# Mutating a nanobody against a PadR family regulator

Target, a DNA-binding PadR family transcriptional regulator from Acidobacteriota: MSDEVKLSHTAAMILQAVNIGYLYGFSVMELTGLPSGTVYPALRRLERDGLIRSQWEKQSLADEELRPPRKYYKLTRTGERAIVVVLKRYPLLAKLTPASEESLSKELPA

Starting nanobody: EVQLVESGGGLVQAGGSLRLSCVASGITFGIGMMAWYRQPPGNERDWVATIIGGYTIYADSVKGRFTVSRDNAKNTLYLQMNSLEPEDTATYYCWDFKSKIWGQGTLVTVSS

Predicted complex (target, then binder):
């Protein structure tokens, strides 16, 4: 199989984090242990490259938690294909545990 | 509504075998990228294995003893567990990467 996507280990880790349900920058930081100065630029690059797409959470949810709406991320179809390459190249990323049902039920996109 | 339903758990003696199934319920979806996790009593959920297309990856603790397979015609993911040890006692969950849902879990108890 040809390798159509070349991602650094850091970018691959962040893409995998989104793939397993860590949909906010802060969640990705918590899972990966990476600082905001690494995570947010990587998320921007992944979106520019068409591997993820951002959306704003519903205003009603943010109002219930007394805070501004937050941006969350989802894999595109291209990003889903890239994950296959990522896990073949960095198989230990499969060890990361997907987000809990509680976390997912609060903020899951339709 | 998409649901994953695990089955095949039960009580087994050490050294025994079980085969777990994870089937989609509610809608039909492709079996592209899925994983098995397990949660031992009183502990956090641990990764067991991931299948992506024809590629499989296993946790070191289960490598050589567990095998993941799938039947696309039946929308079913399998986990064949051989040479079971008491440390394999856990609730086993399947996870679907596309829908980002967990199954409800099936309990496996391995007695000494």
């Amino acid at each position: 199989m040809s390798d159509e996507v070349k991602l650094s280990h850091t970018a691959a880790m962040i893409l995998q984090a989104v793939n397993i349900g860590y949909l906010y920058g802060f969640s990705v930081m918590e899972l990966t242990g990476l600082p905001s100065g690494t995570v947010y630029p990587a998320l921007r690059r992944l979106e520019r490259d068409g591997l993820i797409r951002s959306q704003w959470e519903k205003q009603s949810l943010a109002d219930e938690e007394l805070r501004p709406p937050r941006k969350y991320y989802k894999l595109t179809r291209t990003g889903e294909r890239a994950i296959v390459v990522v896990l073949k190249r960095y198989p230990l990323l499969a060890k990361l545990t997907p987000a809990s049902e509680e976390s997912l039920s609060k903020e899951l996109p339709a | 509504e998409v649901q994953l339903v695990e089955s095949g758990g039960g009580l087994v003696q050490a050294g025994g075998s079980l085969r777990l199934s994870c089937v989609a319920s509610g809608i039909t979806f492709g079996i592209g990228m899925m994983a098995w996790y397990r949660q031992p009593p009183g502990n956090e959920r641990d990764w067991v294995a991931t299948i992506i297309g024809g590629y499989t990856i296993y946790a070191d603790s289960v490598k050589g003893r567990f095998t993941v397979s799938r039947d696309n015609a039946k929308n079913t993911l399998y986990l064949q567990m051989n040479s079971l040890e008491p440390e394999d006692t856990a609730t086993y969950y399947c996870w679907d990467f596309k829908s980002k849902i967990w199954g409800q879990g099936t309990l496996v108890t391995v007695s000494s």

The site spans target helix residues around N19 and I20, a largely helical stretch from E80 to K95, and the loop from L96 to S100. Initially, the nanobody's CDR2 faces target V84 through P91, its CDR3 reaches target N19, I20 and E80, and its framework meets the loop.

All structures and outcomes here are computed predictions, untested by experiment. Each mutant is made from the incumbent, the best design so far, and compared with it. Residues belong to the binder unless labelled as the target's, and numbering is sequential along each chain, not an antibody scheme.

## 1. Y55->K

Is Y55->K, in CDR2, predicted to lose or gain affinity?

Result: It loses a great deal of predicted affinity. Y55 lies against target K88, whereas the mutant cannot be placed reliably on the target. Putting a positive charge beside another lysine is a plausible cause.

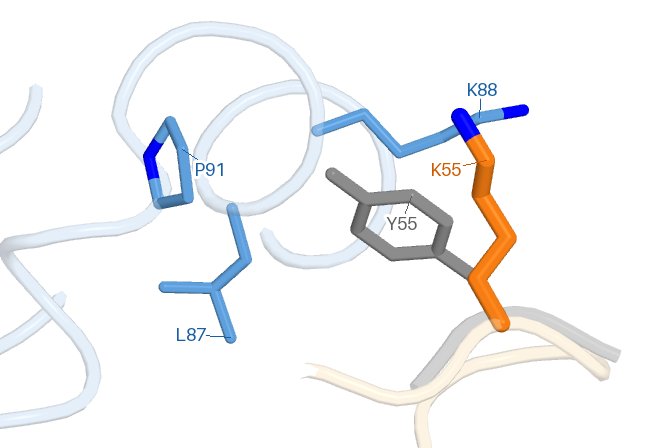
Y55->K laid onto the earlier pose, with the old side chain gray, the new one orange, and target L87, K88 and P91 blue. Only one of the repeated predictions is pictured each time, with dashes for its possible hydrogen bonds; some don't hold up in repeat predictions, and the text doesn't count them.

## 2. I52->F

Judge I52->F, in CDR2: does predicted binding drop?

Result: No, it climbs, and this mutant becomes the incumbent. F52 keeps the isoleucine's contacts with target V84 and L87 and also reaches target K88, to which Y55 gains a hydrogen bond. The larger ring probably covers more of this nonpolar helix face.

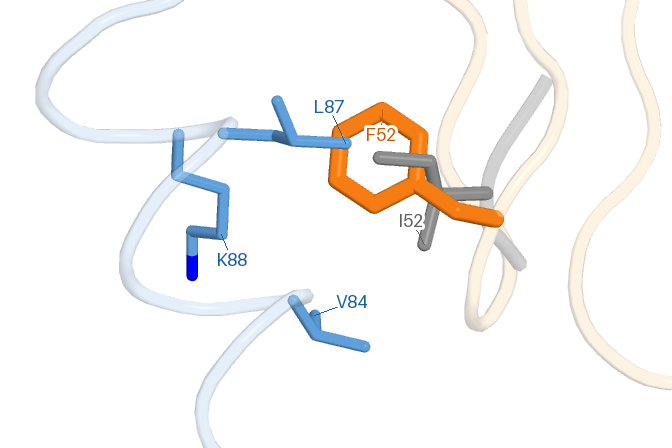
I52->F with target V84, L87 and K88.

## 3. K100->T

Does K100->T, in CDR3, make a weaker binder in the prediction?

Result: Yes, a much weaker one. K100 hydrogen-bonds to the backbone of target N19 and touches target N19 and G21. With the shorter threonine, no dependable binding position emerges, suggesting that this incumbent relies on the lysine's reach.

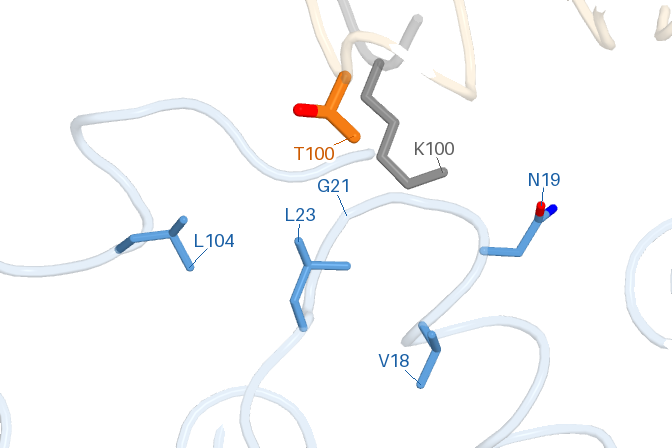
K100->T with target N19, G21 and L23.

## 4. F97->S

Is F97->S, in CDR3, expected to lose or gain affinity?

Result: It gains predicted affinity and becomes the incumbent. F97 rests on target N19 and I20, while serine only grazes N19. M33 shifts from target I83 to target I20, and I57 reaches target A94, though R45 loses a backbone hydrogen bond to target T97 and W95 leaves target L104. Removing the ring may let the surfaces settle together better.

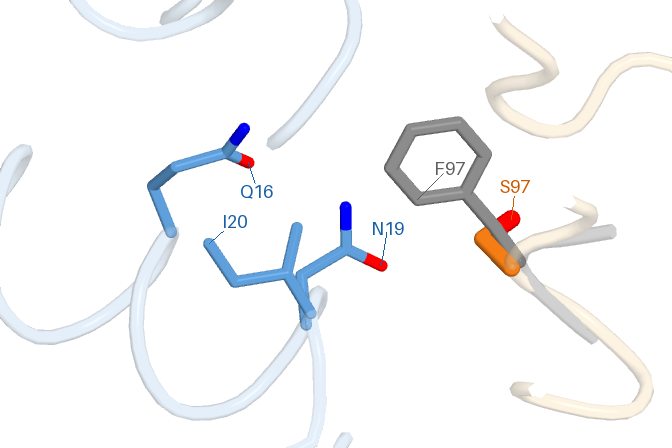
F97->S with target Q16, N19 and I20.

## 5. I31->D, F52->V, G54->S and K98->R

Judge I31->D in CDR1, F52->V and G54->S in CDR2, and K98->R in CDR3 together: does predicted binding drop?

Result: No, it climbs, and all four are carried forward. V52 still meets target V84 and L87 but no longer K88. Positions 31, 54 and 98 have no lasting target contact before or after. I57 trades target A94 for L87 and K100 gains target G21, while Y55 loses target V84 and its hydrogen bond to target K88. No single mutation can take the credit.

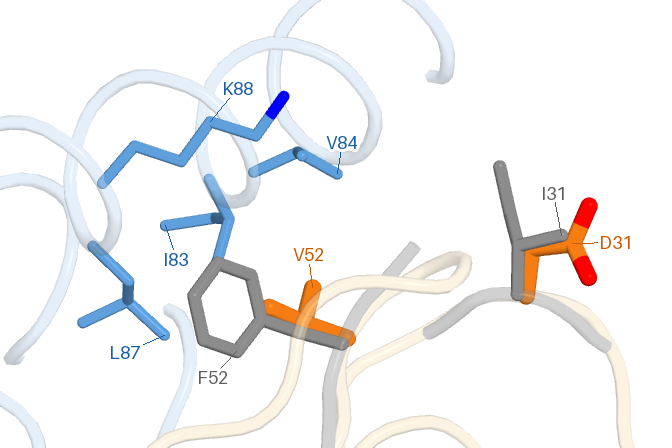
F52->V and I31->D with target I83, V84, L87 and K88.

## 6. W95->A

Is the binder predicted to be weaker with W95->A, in CDR3?

Result: Yes, far weaker in the model. W95 sits against target I20 and P98, and alanine holds neither. Y55 gains target L87, but Y37, K100 and W102 lose their hydrogen bonds to the backbone of target A94, N19 and A99, respectively. The large ring seems to be a hydrophobic anchor that also steadies its neighbours.

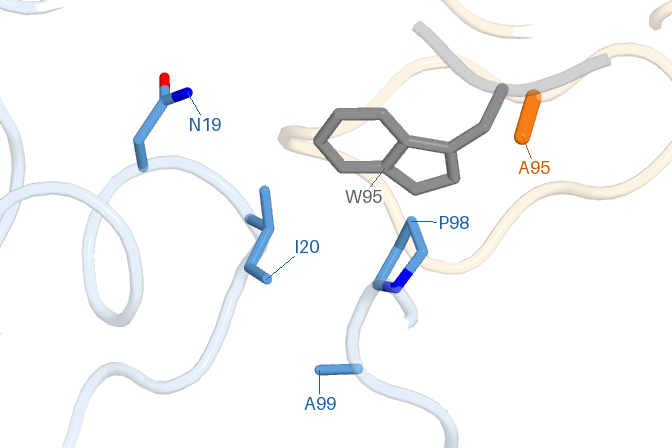
W95->A with target N19, I20, P98 and A99.

## 7. K100->T

On the present incumbent, does K100->T lose or gain predicted affinity?

Result: Neither, so K100 stays. Threonine keeps target G21 but gives up target L23 and the hydrogen bond to target N19. Y55 gains target V84 and L87 and W95 gains target G21, while V52 loses target L87. The contrast with mutant 3 suggests that the intervening mutations make the interface less dependent on this lysine.

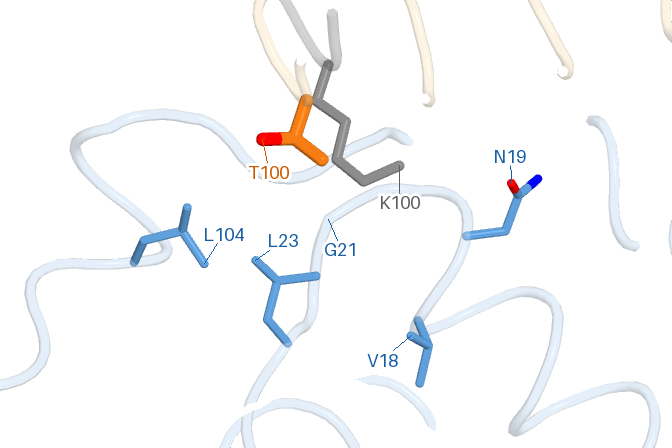
K100->T with target N19, G21 and L23.

## 8. T50->M

Judge T50->M, in CDR2: does modelled binding drop?

Result: Yes, it drops. T50 merely brushes target L87 and A94, and methionine presses against both. However, I57 loses target L87, and Y37 loses its hydrogen bond to the backbone of target A94. The longer side chain probably crowds out useful neighbours.

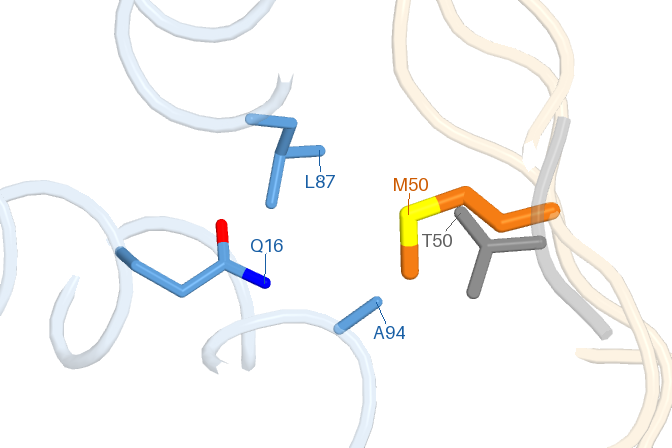
T50->M with target L87 and A94.

## 9. M33->E, V52->Y, Y55->Q and I57->L

Do M33->E in CDR1 and V52->Y, Y55->Q and I57->L in CDR2 together make a weaker predicted binder?

Result: Yes, much weaker, with no trustworthy modelled complex. The original residues cover target I20, V84, L87, K88 and P91. Placing a charged glutamate where M33 meets nonpolar target I20 and L87 is a reasonable suspect, but the four effects cannot be separated.

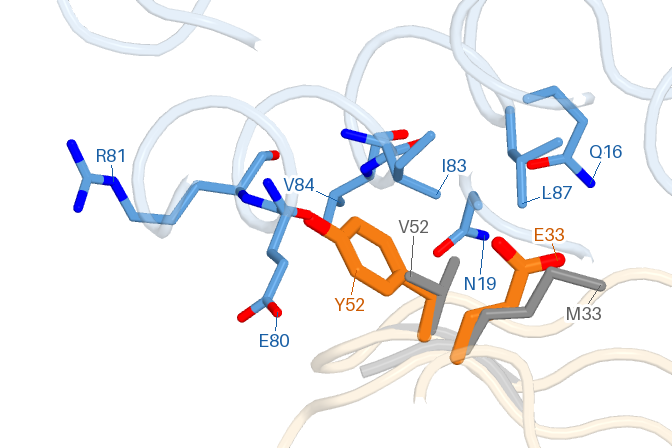
V52->Y and M33->E laid onto the earlier pose, with target N19, I83, V84 and L87.

## 10. I101->E

Is I101->E, in CDR3, predicted to lose or gain affinity?

Result: Neither gain nor loss, and the incumbent stands. The binder's I101 only skims the target's E101, and the new glutamate makes no persistent contact. The position is probably too peripheral for like charges to matter.

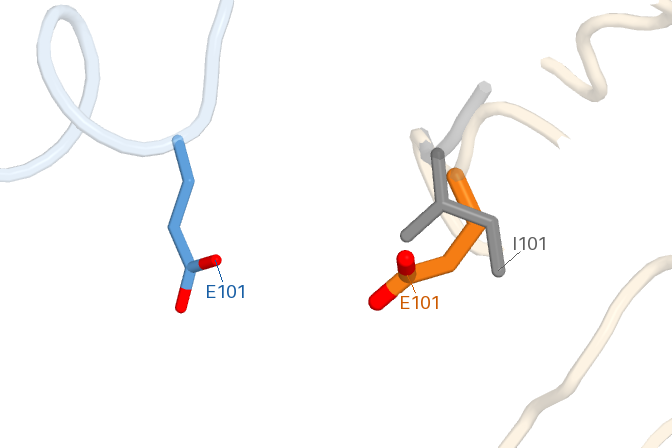
Binder I101->E with target E101.

## 11. Y55->K

Judge Y55->K on the present incumbent: does predicted binding drop?

Result: Yes, it drops, though less steeply than in mutant 1. Lysine lies against target K88 just as tyrosine does. The contact survives, so the cost likely comes from charge repulsion or the loss of the ring's broad surface.

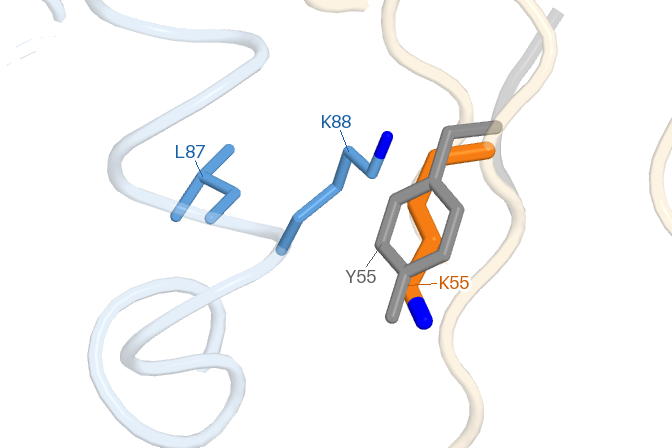
Y55->K with target L87 and K88.

## 12. I101->R

Does I101->R weaken the binder in the prediction?

Result: Not weaker, just about equivalent, so I101 stays. Like isoleucine, arginine only grazes target E101, although W102 gains a backbone hydrogen bond to that residue. Opposite charges produce no salt bridge here, which again suggests a peripheral position.

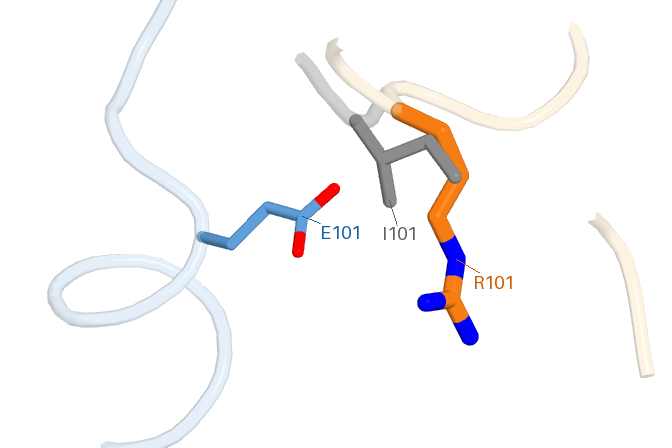
Binder I101->R with target E101.

## 13. M33->F

Is M33->F, in CDR1, expected to lose or gain affinity?

Result: Neither, by the prediction, and M33 stays. Both side chains meet target I20 and L87. Y55 gains target L87, but V52 loses it, I57 loses target P91, and Y37 loses its hydrogen bond to target A94. The ring appears to suit this nonpolar spot without improving the overall fit.

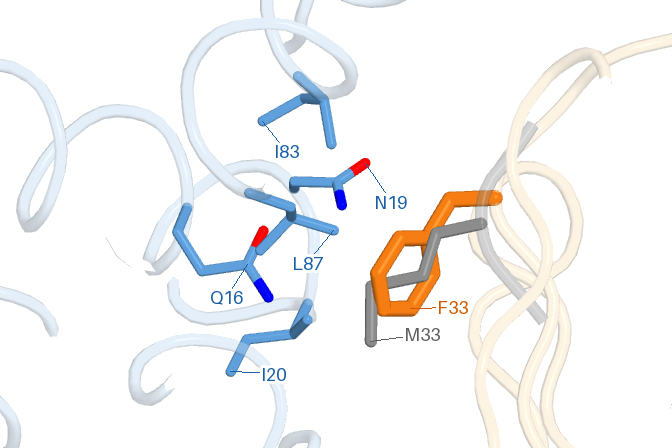
M33->F with target I20, I83 and L87.

## 14. S97->Y

Judge S97->Y, in CDR3: does computed binding drop?

Result: Yes, it drops. Serine lightly touches target N19, whereas tyrosine leans on target E80, and K100 loses target G21. Taken with mutant 4, this suggests that an aromatic ring is too bulky here.

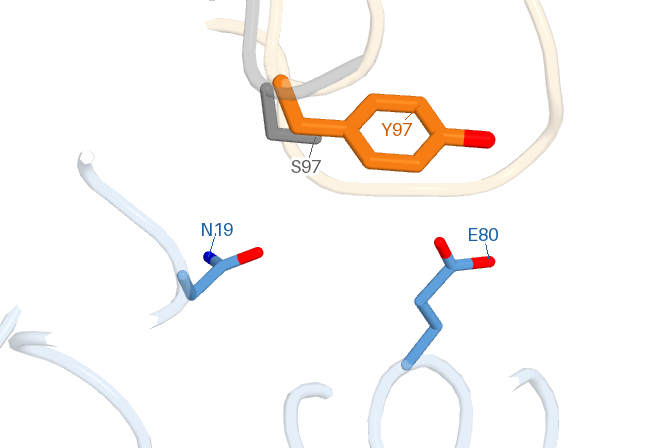
S97->Y with target N19 and E80.

## 15. Y55->F

Is the binder predicted to be weaker with Y55->F, in CDR2?

Result: Not weaker, just comparable in the model, so Y55 stays. Phenylalanine keeps target K88 and adds target L87. The tyrosine hydroxyl seems dispensable in this design as long as the ring remains.

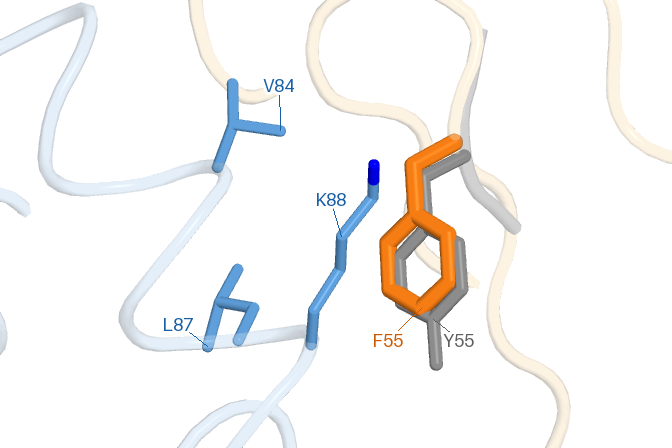
Y55->F with target V84, L87 and K88.

## 16. S99->N

Does S99->N, in CDR3, lose or gain predicted affinity?

Result: It gains predicted affinity and becomes the incumbent. Neither side chain stays in contact with the target, yet Y37 gains target T97, W95 regains target L104, and S97 settles against target N19. Asparagine may favor a better CDR3 shape, though the contacts do not establish the cause.

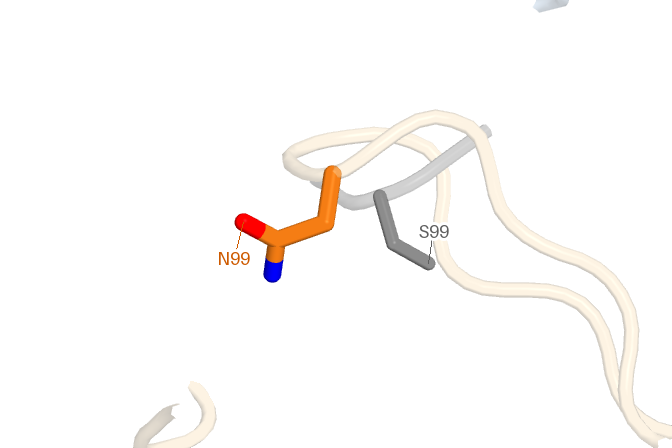
S99->N, with no target residue close enough to be drawn.

## 17. Y55->F

Judge Y55->F with N99 now in place: does predicted binding drop?

Result: No, it holds steady, and Y55 is retained. Phenylalanine again adds target L87 to the contact with target K88. The repeat supports the view that either ring serves here.

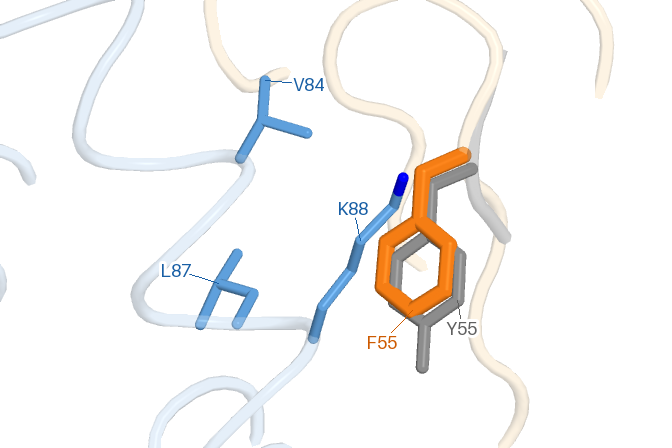
Y55->F with target V84, L87 and K88.

## 18. I57->M

Does I57->M, in CDR2, make a weaker predicted binder?

Result: Not weaker, just equivalent, so I57 stays. Methionine keeps target L87 and P91 and extends to target A94, and S97 gains a hydrogen bond to the backbone of target N19. Meanwhile M33 loses target L87, and Y37 loses its hydrogen bond to target A94. These changes plausibly cancel.

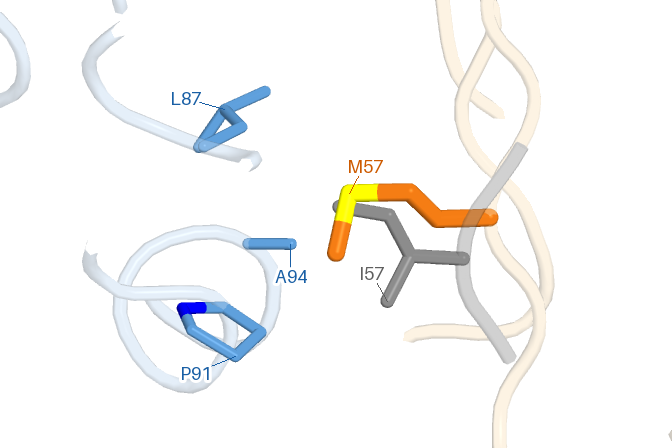
I57->M with target L87, P91 and A94.

## 19. S97->G

Is S97->G, in CDR3, predicted to lose or gain affinity?

Result: It loses predicted affinity. Serine rests against target N19, which glycine hardly reaches, though K100 gains target L23. Glycine may also loosen the loop. With both aromatic residues faring worse too, the position seems to prefer a small side chain to a large one or none.

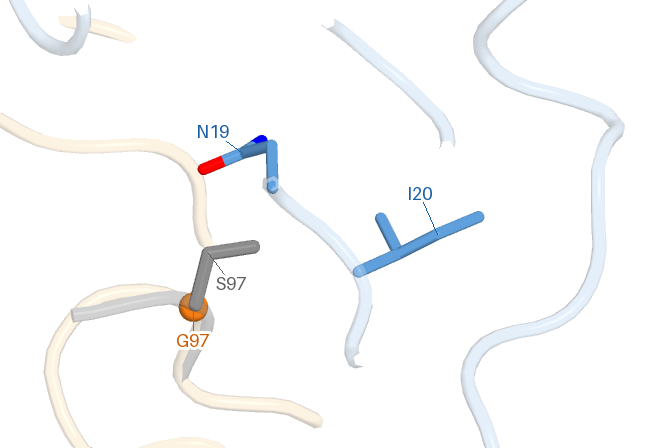
S97->G with target N19 and I20.

## The final design

Mutant 16 is the best overall: EVQLVESGGGLVQAGGSLRLSCVASGITFGDGMMAWYRQPPGNERDWVATIVGSYTIYADSVKGRFTVSRDNAKNTLYLQMNSLEPEDTATYYCWDSRNKIWGQGTLVTVSS

It differs from the start by I31->D, I52->V, G54->S, F97->S, K98->R and S99->N. Its predicted binding is far better, and its interface is modelled with confidence.

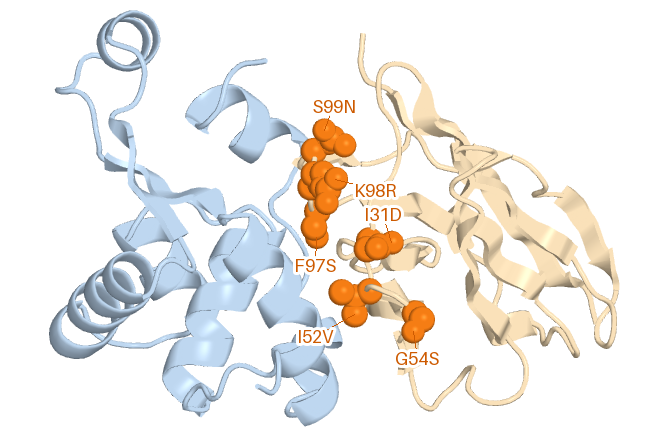
The whole final complex, with the target pale blue, the binder pale orange, and side chains that differ from the start as orange spheres.

## What this target wants

The predictions favor a hydrophobic centre, with the large ring of W95 against target I20, P98 and L104, and methionine or phenylalanine at 33 against target I20 and L87. Along the helix, they favor nonpolar residues at 52 and 57 to cover target I83, V84, L87 and P91, and tyrosine or phenylalanine at 55 beside target K88. In CDR3, they favor serine at 97 against target N19 and asparagine at 99, which appears to act indirectly.

Framework Y37, W47 and W102 line target A94 through A99, with Y37 and W102 hydrogen-bonding to its backbone. R45 forms a salt bridge with target E101, and R98 with target E80 despite the nearby like charge of target R77. None of these five is tested alone. K100 hydrogen-bonds to the backbone of target N19, but its importance depends on the surrounding design, and binder position 101 tolerates either charge.

The predictions disfavor alanine at 95, lysine at 55, a long side chain such as methionine at 50, and an aromatic ring or glycine at 97. Extra contact by one residue appears to help little when it displaces the contacts of its neighbours.